The target is a beta-lactamase from Snodgrassella, possibly a single domain of it: MYSDGLGVKQDYEQAAKYFHLAAEQGNVTAQFNLGVYYRYGYGIKQNYKKALSYYQLAAEQGNIIAQYNLGVIYI

The starting antibody Fv, numbered sequentially along each chain: VH: EVQLVQSGAEVKKPGESLRISCKGSGYNFTVYPIEWVRQMPGKGLEWMGDIFSSVNFTNYSPSFQGHVTISADKSISTAYLQWSSLKASDTAMYYCARALGIDPDAFAYWGQGTLVTVSS VL: DIVMTQTPLSLPVTPGEPASISCKSSQSLLYETFGRNDLTWYLQKPGQSPQLLIYWASNRFSGVPDRFSGSGSGTDFTLKISRVEAEDVGVYYCQNTYQEPYTFGQGTKLEIK

This is the structural model for those sequences.
């Protein structure tokens, strides 16, 4: 059974759906992960402004990885 | 309560410089970008650009790139819109706005506007 | 740039009648994975700043009366007012909030006739 391109894409899309729902409810980790997905276009159209917006929401709530990713974007 | 308070109306001549301000209160200013919107007399709304003050990152509409400067001073929760040399065509109402949290691009909070008049 | 086209540009209405405003985008505003359309509606009452009505095409902002509803998907969107009231007078704008630049429609001026 092939994997793979289709299976990987579907997994990203399904993960993006769950992150979107959880982020709407204020889940900080989901907000960060949604930011990652917007930054790289995982399962959704890439959008750097939306990525940065979600990183800031997560970072303000103490997400250390989001704080790191804000620093990386700044560079 | 979230509030955006803008600097007062300006009457200027072509060639003069100008900086107008937008001060946010009632929220953590660095978490949300400040959006700038122009409305020329009798015309519709035009998105100009925004600034993320936490990282000093700006985005400009292509129509405004190079014509205005967007900046911020996060220590006083204030964003700025600036012209180095005003033209008569810069006569307009200028709004600042802030988005909703869950929709980062839906502008839920607006300043009262700053009327800029540029005439000989 | 995504072009946003509103119709009609002028909309005279008798109080108590319904009103409908069309907004069409030159590209899809749909995030297919989410089933979410990044289309925003505003009202600018005479002499006031714009105020948010609808985000994500159909989500009513807090405090907006339920006589306002948004619908549509992709490139075709509609704002409806089930029963127009005098306080609804003003200019209605749709906005692309899908990608930069975040362009607005031309506006629809709703008036009492």
């Amino acid at each position: 059974m092939y994997s793979d391109g289709l299976g990987v894409k579907q997994d990203y899309e399904q993960a993006a759906k769950y992150f979107h729902l959880a982020a709407e409810q204020g889940n900080v980790t989901a907000q960060f992960n949604l930011g990652v997905y917007y930054r790289y276009g995982y399962g959704i159209k890439q959008n750097y402004k939306k990525a940065l917006s979600y990183y800031q929401l997560a970072a303000e709530q103490g997400n250390i990885i989001a704080q790191y990713n804000l620093g990386v974007i700044y560079i | 309560e979230v509030q955006l308070v803008q600097s007062g109306a300006e009457v200027k001549k072509p060639g003069e410089s100008l900086r107008i301000s937008c001060k946010g209160s009632g929220y953590n200013f660095t978490v949300y970008p400040i959006e700038w919107v122009r409305q020329m007399p009798g015309k519709g709304l035009e998105w100009m650009g925004d600034i993320f003050s936490s990282v000093n990152f700006t985005n400009y509409s292509p129509s405004f790139q190079g014509h205005v400067t967007i900046s911020a001073d996060k220590s006083i929760s204030t964003a700025y819109l600036q012209w180095s040399s005003l033209k008569a065509s810069d006569t307009a109402m200028y709004y600042c706005a802030r988005a909703l949290g869950i929709d980062p691009d839906a502008f839920a909070y607006w300043g009262q506007g700053t009327l800029v008049t540029v005439s000989s | 740039d995504i072009v946003m086209t509103q119709t009609p540009l002028s909309l005279p209405v008798t109080p108590g009648e319904p009103a409908s405003i069309s907004c069409k985008s030159s590209q899809s505003l749909l995030y297919e994975t989410f089933g979410r359309n990044d289309l925003t509606w505003y009202l600018q009452k005479p002499g006031q700043s714009p105020q948010l009505l609808i985000y994500w095409a159909s989500n009513r902002f807090s405090g907006v009366p339920d006589r306002f509803s948004g619908s549509g998907s992709g490139t075709d969107f509609t704002l409806k007012i089930s029963r127009v009231e005098a306080e609804d007078v003003g200019v209605y704008y749709c906005q692309n909030t899908y990608q930069e630049p975040y362009t607005f429609g031309q506006g629809t001026k709703l008036e009492i006739k």

All structures and binding outcomes here are computational predictions, and none has been measured.

## Heavy 50 and 104, light 31

What happens if we combine heavy D50N, heavy P104E and light Y31F? Predicted affinity is about the same, so the start remains the incumbent. Heavy Asn50 gives up the aspartate's salt bridge to target Lys49, and heavy Glu104 trades packing on target Ser53 and Tyr54 for a like charge near Glu24. Light Phe31, lacking a hydroxyl, loses the hydrogen bond to target Asn47 and shifts onto Ile44. New contacts from heavy Asp103 to target His20 and Tyr54 may compensate.

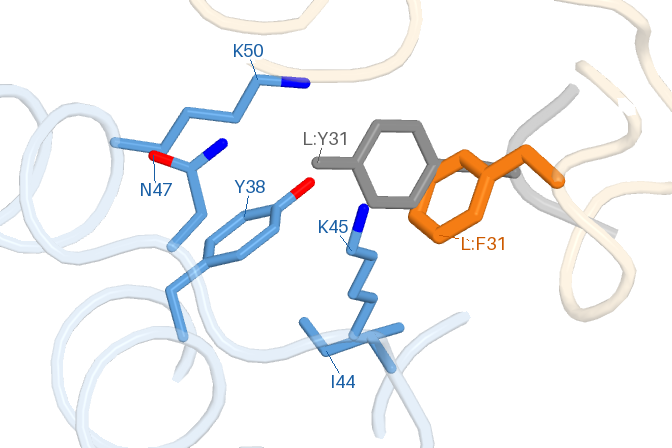
Light Y31F, old side chain gray and new orange, with target Tyr38, Ile44, Lys45, Asn47 and Lys50 in blue. Here and below, any dashes link polar atoms that lie close in one sampled model; only those that persist from model to model count as bonds in the text.

## Heavy 105, light 34 and 98

How does a design with heavy D105E, light F34K and light Y98T fare? It brings a predicted loss, and no reliable pose emerges. In the incumbent, heavy Asp105 pairs with target Lys49 and Lys50, light Phe34 rests against Ala16, Lys17, His20 and Ile44, and light Tyr98 against Lys45. A lysine beside target Lys17 might be repelled, but we cannot single out a cause.

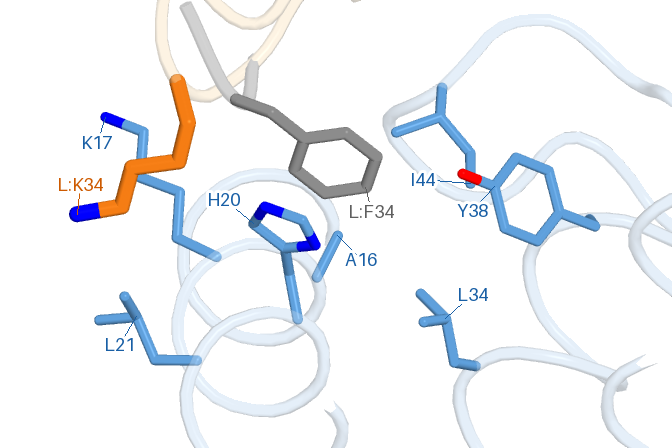
Light F34K laid onto the incumbent's pose, with target Ala16, Lys17, His20 and Ile44.

## Heavy 32, light 98

What about heavy Y32F with light Y98R? Predicted affinity is lower. Heavy Tyr32 lies against target Leu57, while light Tyr98 lies along Lys45 and hydrogen-bonds through its backbone to Asn47. Neither replacement keeps a stable contact. Arginine probably suits a lysine neighbour poorly, though the heavy substitution may also contribute.

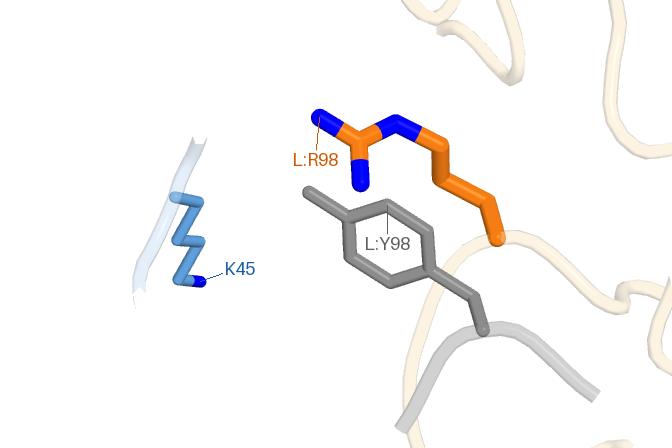
Light Y98R with target Lys45.

## Light 31 and 102

Suppose we pair light Y31D with light Y102F? The result is a predicted loss, with no dependable pose. The substitutions remove the CDR-L1 ring that touches target Tyr38, Lys45 and Lys50, and the hydroxyl of a CDR-L3 ring lying against Lys49. Without a structure, the explanation stays open.

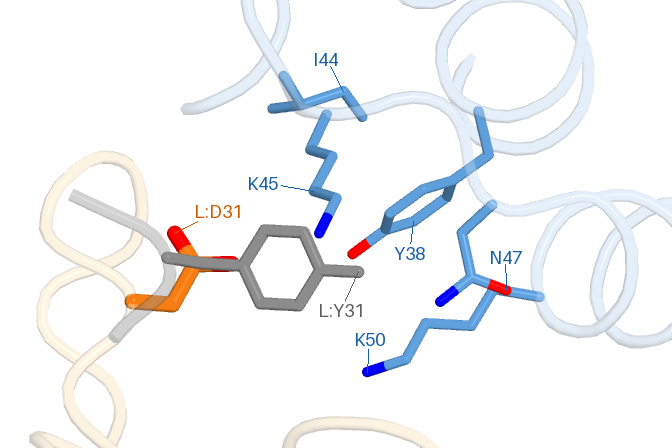
Light Y31D with target Tyr38, Ile44, Lys45, Asn47 and Lys50.

## Heavy 105, light 36

Where do heavy D105Y and light R36K take us? Predicted affinity hardly moves, and the incumbent stays. Heavy Tyr105 replaces the salt bridges to target Lys49 and Lys50 with packing on Lys50. Light Lys36 lets go of the arginine's contacts with target His20 and Tyr38, but also ends its close approach to the like-charged Lys50. That relief, and heavy Asp103 settling against target His20 and Tyr38, may balance the losses.

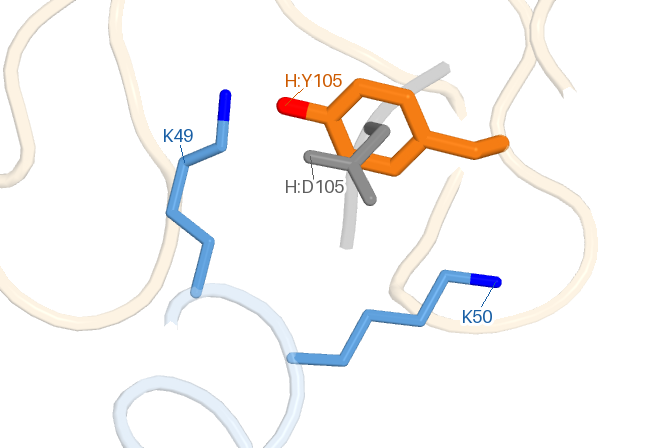
Heavy D105Y with target Lys49 and Lys50.

## Heavy 28 and 32

How does CDR-H1 respond to heavy N28H and Y32G? Predicted affinity comes out lower. Heavy His28 only grazes target Glu60, to which the asparagine hydrogen-bonds. Heavy Gly32 gains a backbone hydrogen bond to target Gln56 but has no side chain to cover Leu57, apparently a poor exchange.

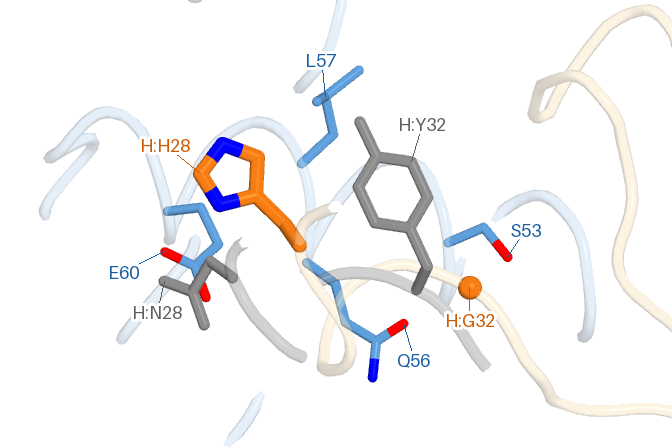
Heavy Y32G and N28H with target Ser53, Gln56, Leu57 and Glu60.

## Heavy 101, light 33

What follows from heavy G101V and light T33H? A predicted loss, and the pose becomes uncertain. Heavy Gly101 only brushes target Leu57, whereas light Thr33 nestles among Glu13, Lys17 and Ile44 and hydrogen-bonds to the Gly43 backbone. Both replacements are bulkier, so crowding is plausible at either site.

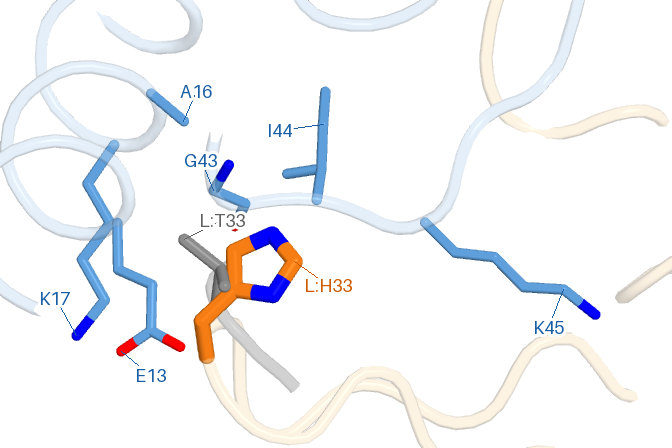
Light T33H with target Glu13, Lys17, Gly43 and Ile44.

## Light 99 and 102

And light Q99N with light Y102F, both in CDR-L3? Predicted affinity is essentially unchanged, so neither is kept. The shorter light Asn99 loses the hydrogen bond to target Lys45, while light Phe102 still lies against Lys49. The hydroxyl at light 102 therefore looks dispensable here.

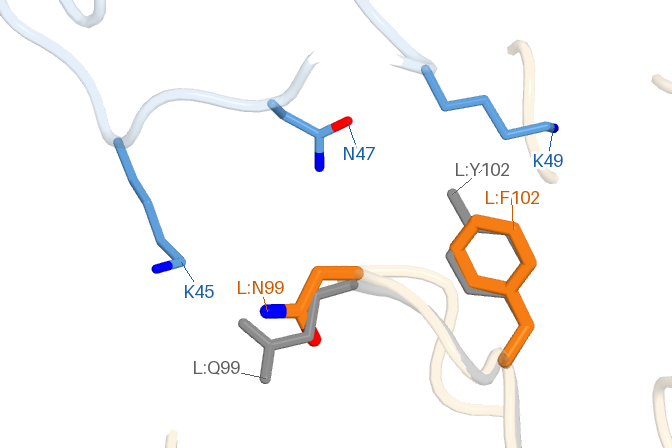
Light Q99N and Y102F with target Lys45, Asn47 and Lys49.

## Heavy 30 and 33

What do heavy T30I and P33F do in CDR-H1? They give a predicted gain, and this design becomes the incumbent. The old threonine and proline scarcely reach the target. Now heavy Ile30 leans on target Gln56, and heavy Phe33 covers Lys49 and Leu52. A lysine's hydrocarbon stem and a leucine make a good bed for a ring. Together, the added packing seems to outweigh lost contacts from heavy Val55 to target Leu52 and light Gln99 to target Lys45.

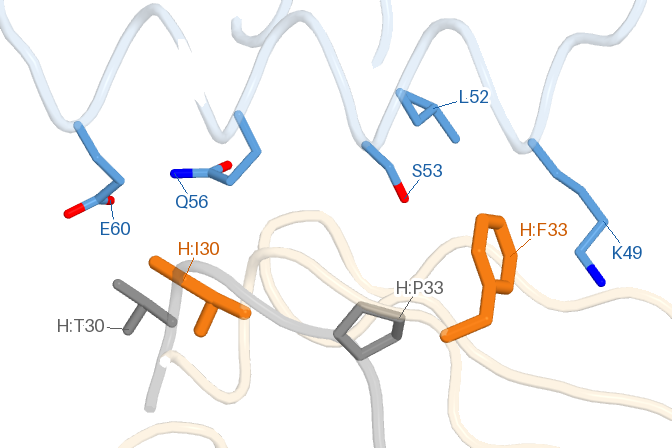
Heavy P33F and T30I with target Lys49, Leu52, Gln56 and Glu60.

## Heavy 33 and 102

What if we now make heavy F33N and I102K? Predicted affinity is far lower. Heavy Asn33 still touches target Lys49 but leaves Leu52. In CDR-H3, heavy Lys102 keeps the isoleucine's contacts with target Ser53, Tyr54 and Leu57 but loses Lys50. Both substitutions put polar groups on largely nonpolar surface, and the cost of shedding their water may explain so large a loss.

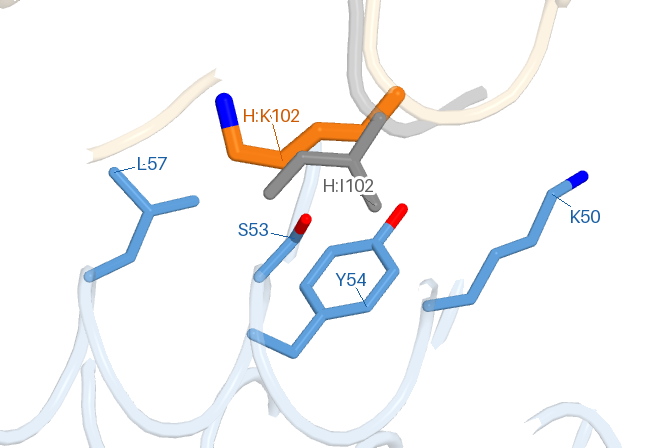
Heavy I102K with target Lys50, Ser53, Tyr54 and Leu57.

## Heavy 30, light 31

How do heavy I30K and light Y31D work out? Predicted affinity is higher, and both pass into the new incumbent. Heavy Lys30 keeps the packing on target Gln56 and adds a salt bridge to Glu60. Light Asp31 abandons the tyrosine's contacts with target Ile44 and Lys45. The salt bridge is a plausible source of the gain, though it is not isolated. Light Y31D also appeared in an earlier predicted loss, so its effect may depend on context.

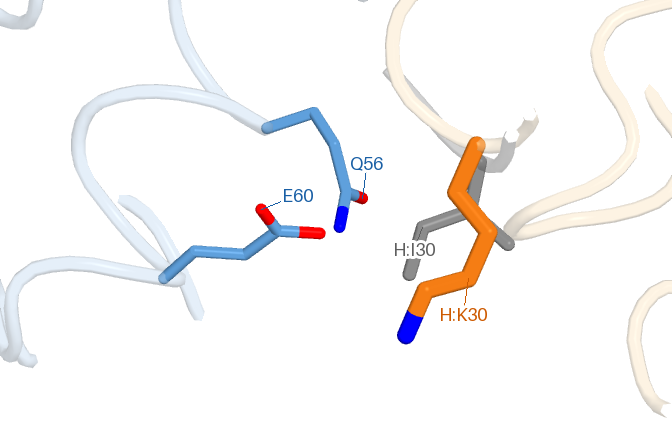
Heavy I30K with target Gln56 and Glu60.

## Heavy 35 and 56

What comes of heavy E35I with heavy N56E? This design shows a predicted loss. Isoleucine cannot make the salt bridge from heavy Glu35 to target Lys49, and light Tyr102 loses its hold on that lysine too. Heavy 56 goes from skimming target Tyr74 to no lasting contact, so the disruption around Lys49 is the likelier cause.

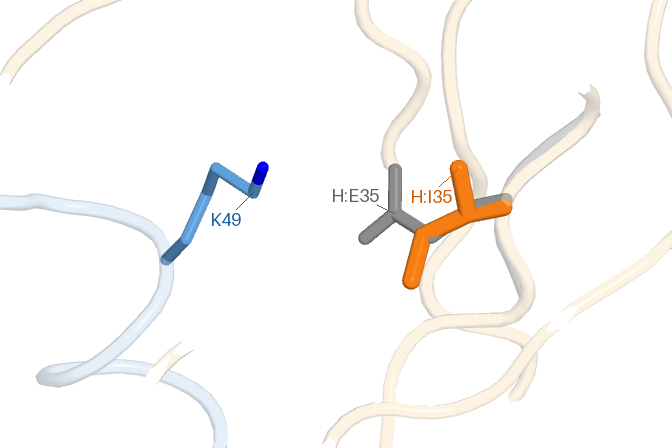
Heavy E35I with target Lys49.

## Heavy 52, light 98

Where does heavy F52M with light Y98A leave us? With lower predicted affinity. In CDR-H2, heavy Met52 touches the same target Leu52, Ser53 and Gln56 as the phenylalanine, though a flexible chain may fit less snugly. Light Ala98 loses the packing and backbone hydrogen bond at target Lys45. Every design replacing light Tyr98 has a predicted loss, but always alongside other substitutions.

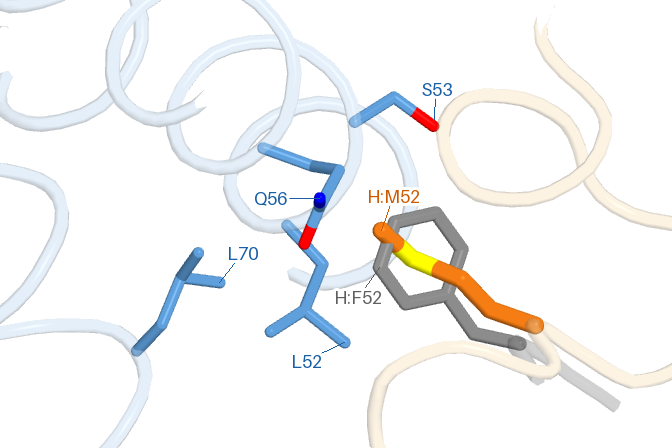
Heavy F52M with target Leu52, Ser53, Gln56 and Leu70.

## Heavy 35 and 50

What is the effect of heavy E35F and D50R? The predicted loss is large, and no trustworthy pose is found. Both original acids form salt bridges with target Lys49. Neutralizing heavy 50 was tolerated in the first design, but here both acids go, bulk arrives and a positive charge is added, probably leaving the lysine no suitable place.

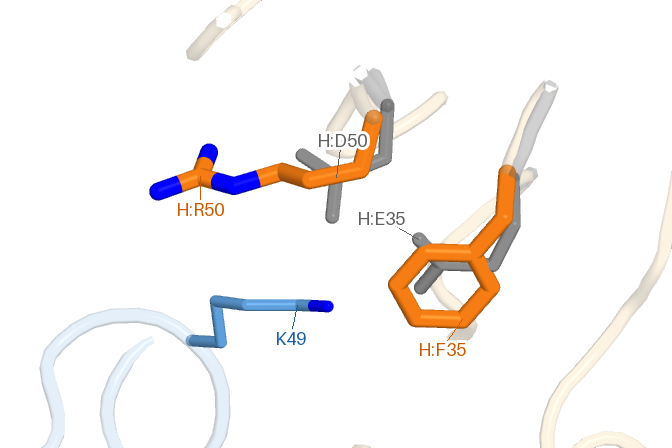
Heavy D50R and E35F laid onto the incumbent's pose, with target Lys49.

## Heavy 56 and 104, light 99

What do we get from heavy N56G, heavy P104I and light Q99N? A predicted gain, and all three are carried forward. Light Asn99 hydrogen-bonds to target Lys45, which the incumbent's glutamine hardly reaches. Heavy Gly56 drops a faint contact with target Tyr74, and heavy 104 has no stable contact before or after. Heavy Asp103 shifts from target Lys50 to Tyr54, and light Glu100 settles against target Lys49. Loop reshaping may matter, since light Q99N was earlier part of a design with no predicted gain.

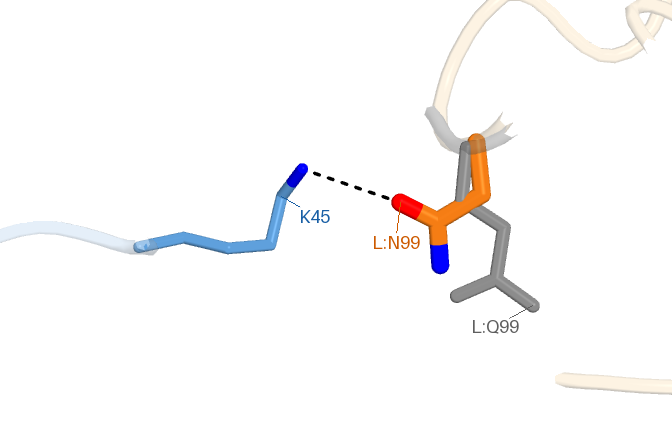
Light Q99N with target Lys45.

## Heavy 28, light 34

What happens with heavy N28G and light F34P? Predicted affinity stays about level, and the incumbent stands. Heavy Gly28 loses the hydrogen bond to target Glu60, as heavy Lys30 loses its salt bridge there. Light Pro34 gives up the ring's contacts with target Lys17, His20 and Ile44. Light Asp31 now touches target Lys45, but the contacts do not explain why so much loss is tolerated.

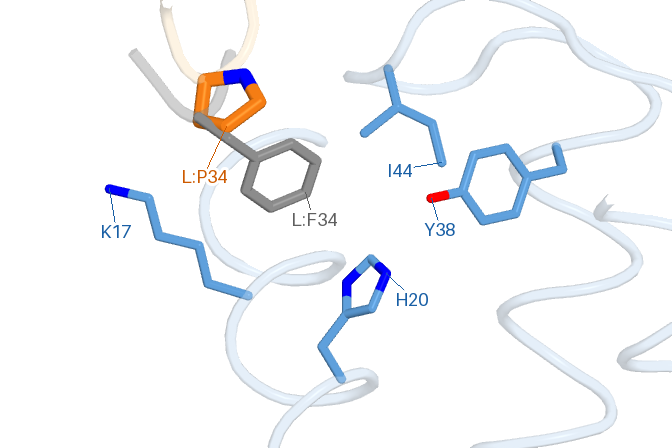
Light F34P with target Lys17, His20, Tyr38 and Ile44.

## What the target asks for

The best design carries heavy T30K, P33F, N56G and P104I with light Y31D and Q99N. Its interface is confidently modelled, and its predicted affinity is far higher than the start's.

Its sequence: VH: EVQLVQSGAEVKKPGESLRISCKGSGYNFKVYFIEWVRQMPGKGLEWMGDIFSSVGFTNYSPSFQGHVTISADKSISTAYLQWSSLKASDTAMYYCARALGIDIDAFAYWGQGTLVTVSS VL: DIVMTQTPLSLPVTPGEPASISCKSSQSLLDETFGRNDLTWYLQKPGQSPQLLIYWASNRFSGVPDRFSGSGSGTDFTLKISRVEAEDVGVYYCQNTYNEPYTFGQGTKLEIK

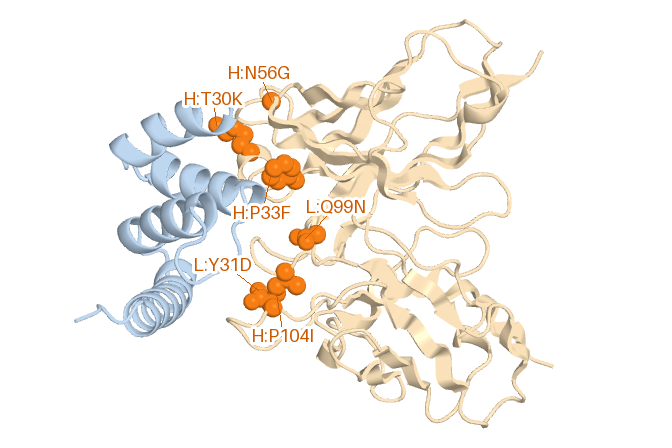
The final complex, target pale blue and binder pale orange, with side chains that differ from the start as orange spheres.

The predictions favor surrounding target Lys49 with acids, here heavy Glu35, heavy Asp50 and light Glu100. They favor nonpolar cover for the helical surface from target Leu52 to Leu57, with rings at heavy 33 and 52 and isoleucine at heavy 102. Lysine at heavy 30 suits target Gln56 and Glu60, while light Tyr98 and Asn99 hold the target loop at Lys45. Heavy Tyr32 and small residues at heavy 101 and light 33 seem worth keeping, whereas heavy Asp105 and light Phe34 can be replaced in some combinations.

Because substitutions came in groups, these preferences remain inferences. The predictions argue most strongly against polar or charged side chains at heavy 33 and 102, and against replacing the acids around target Lys49 with bulky or positive residues.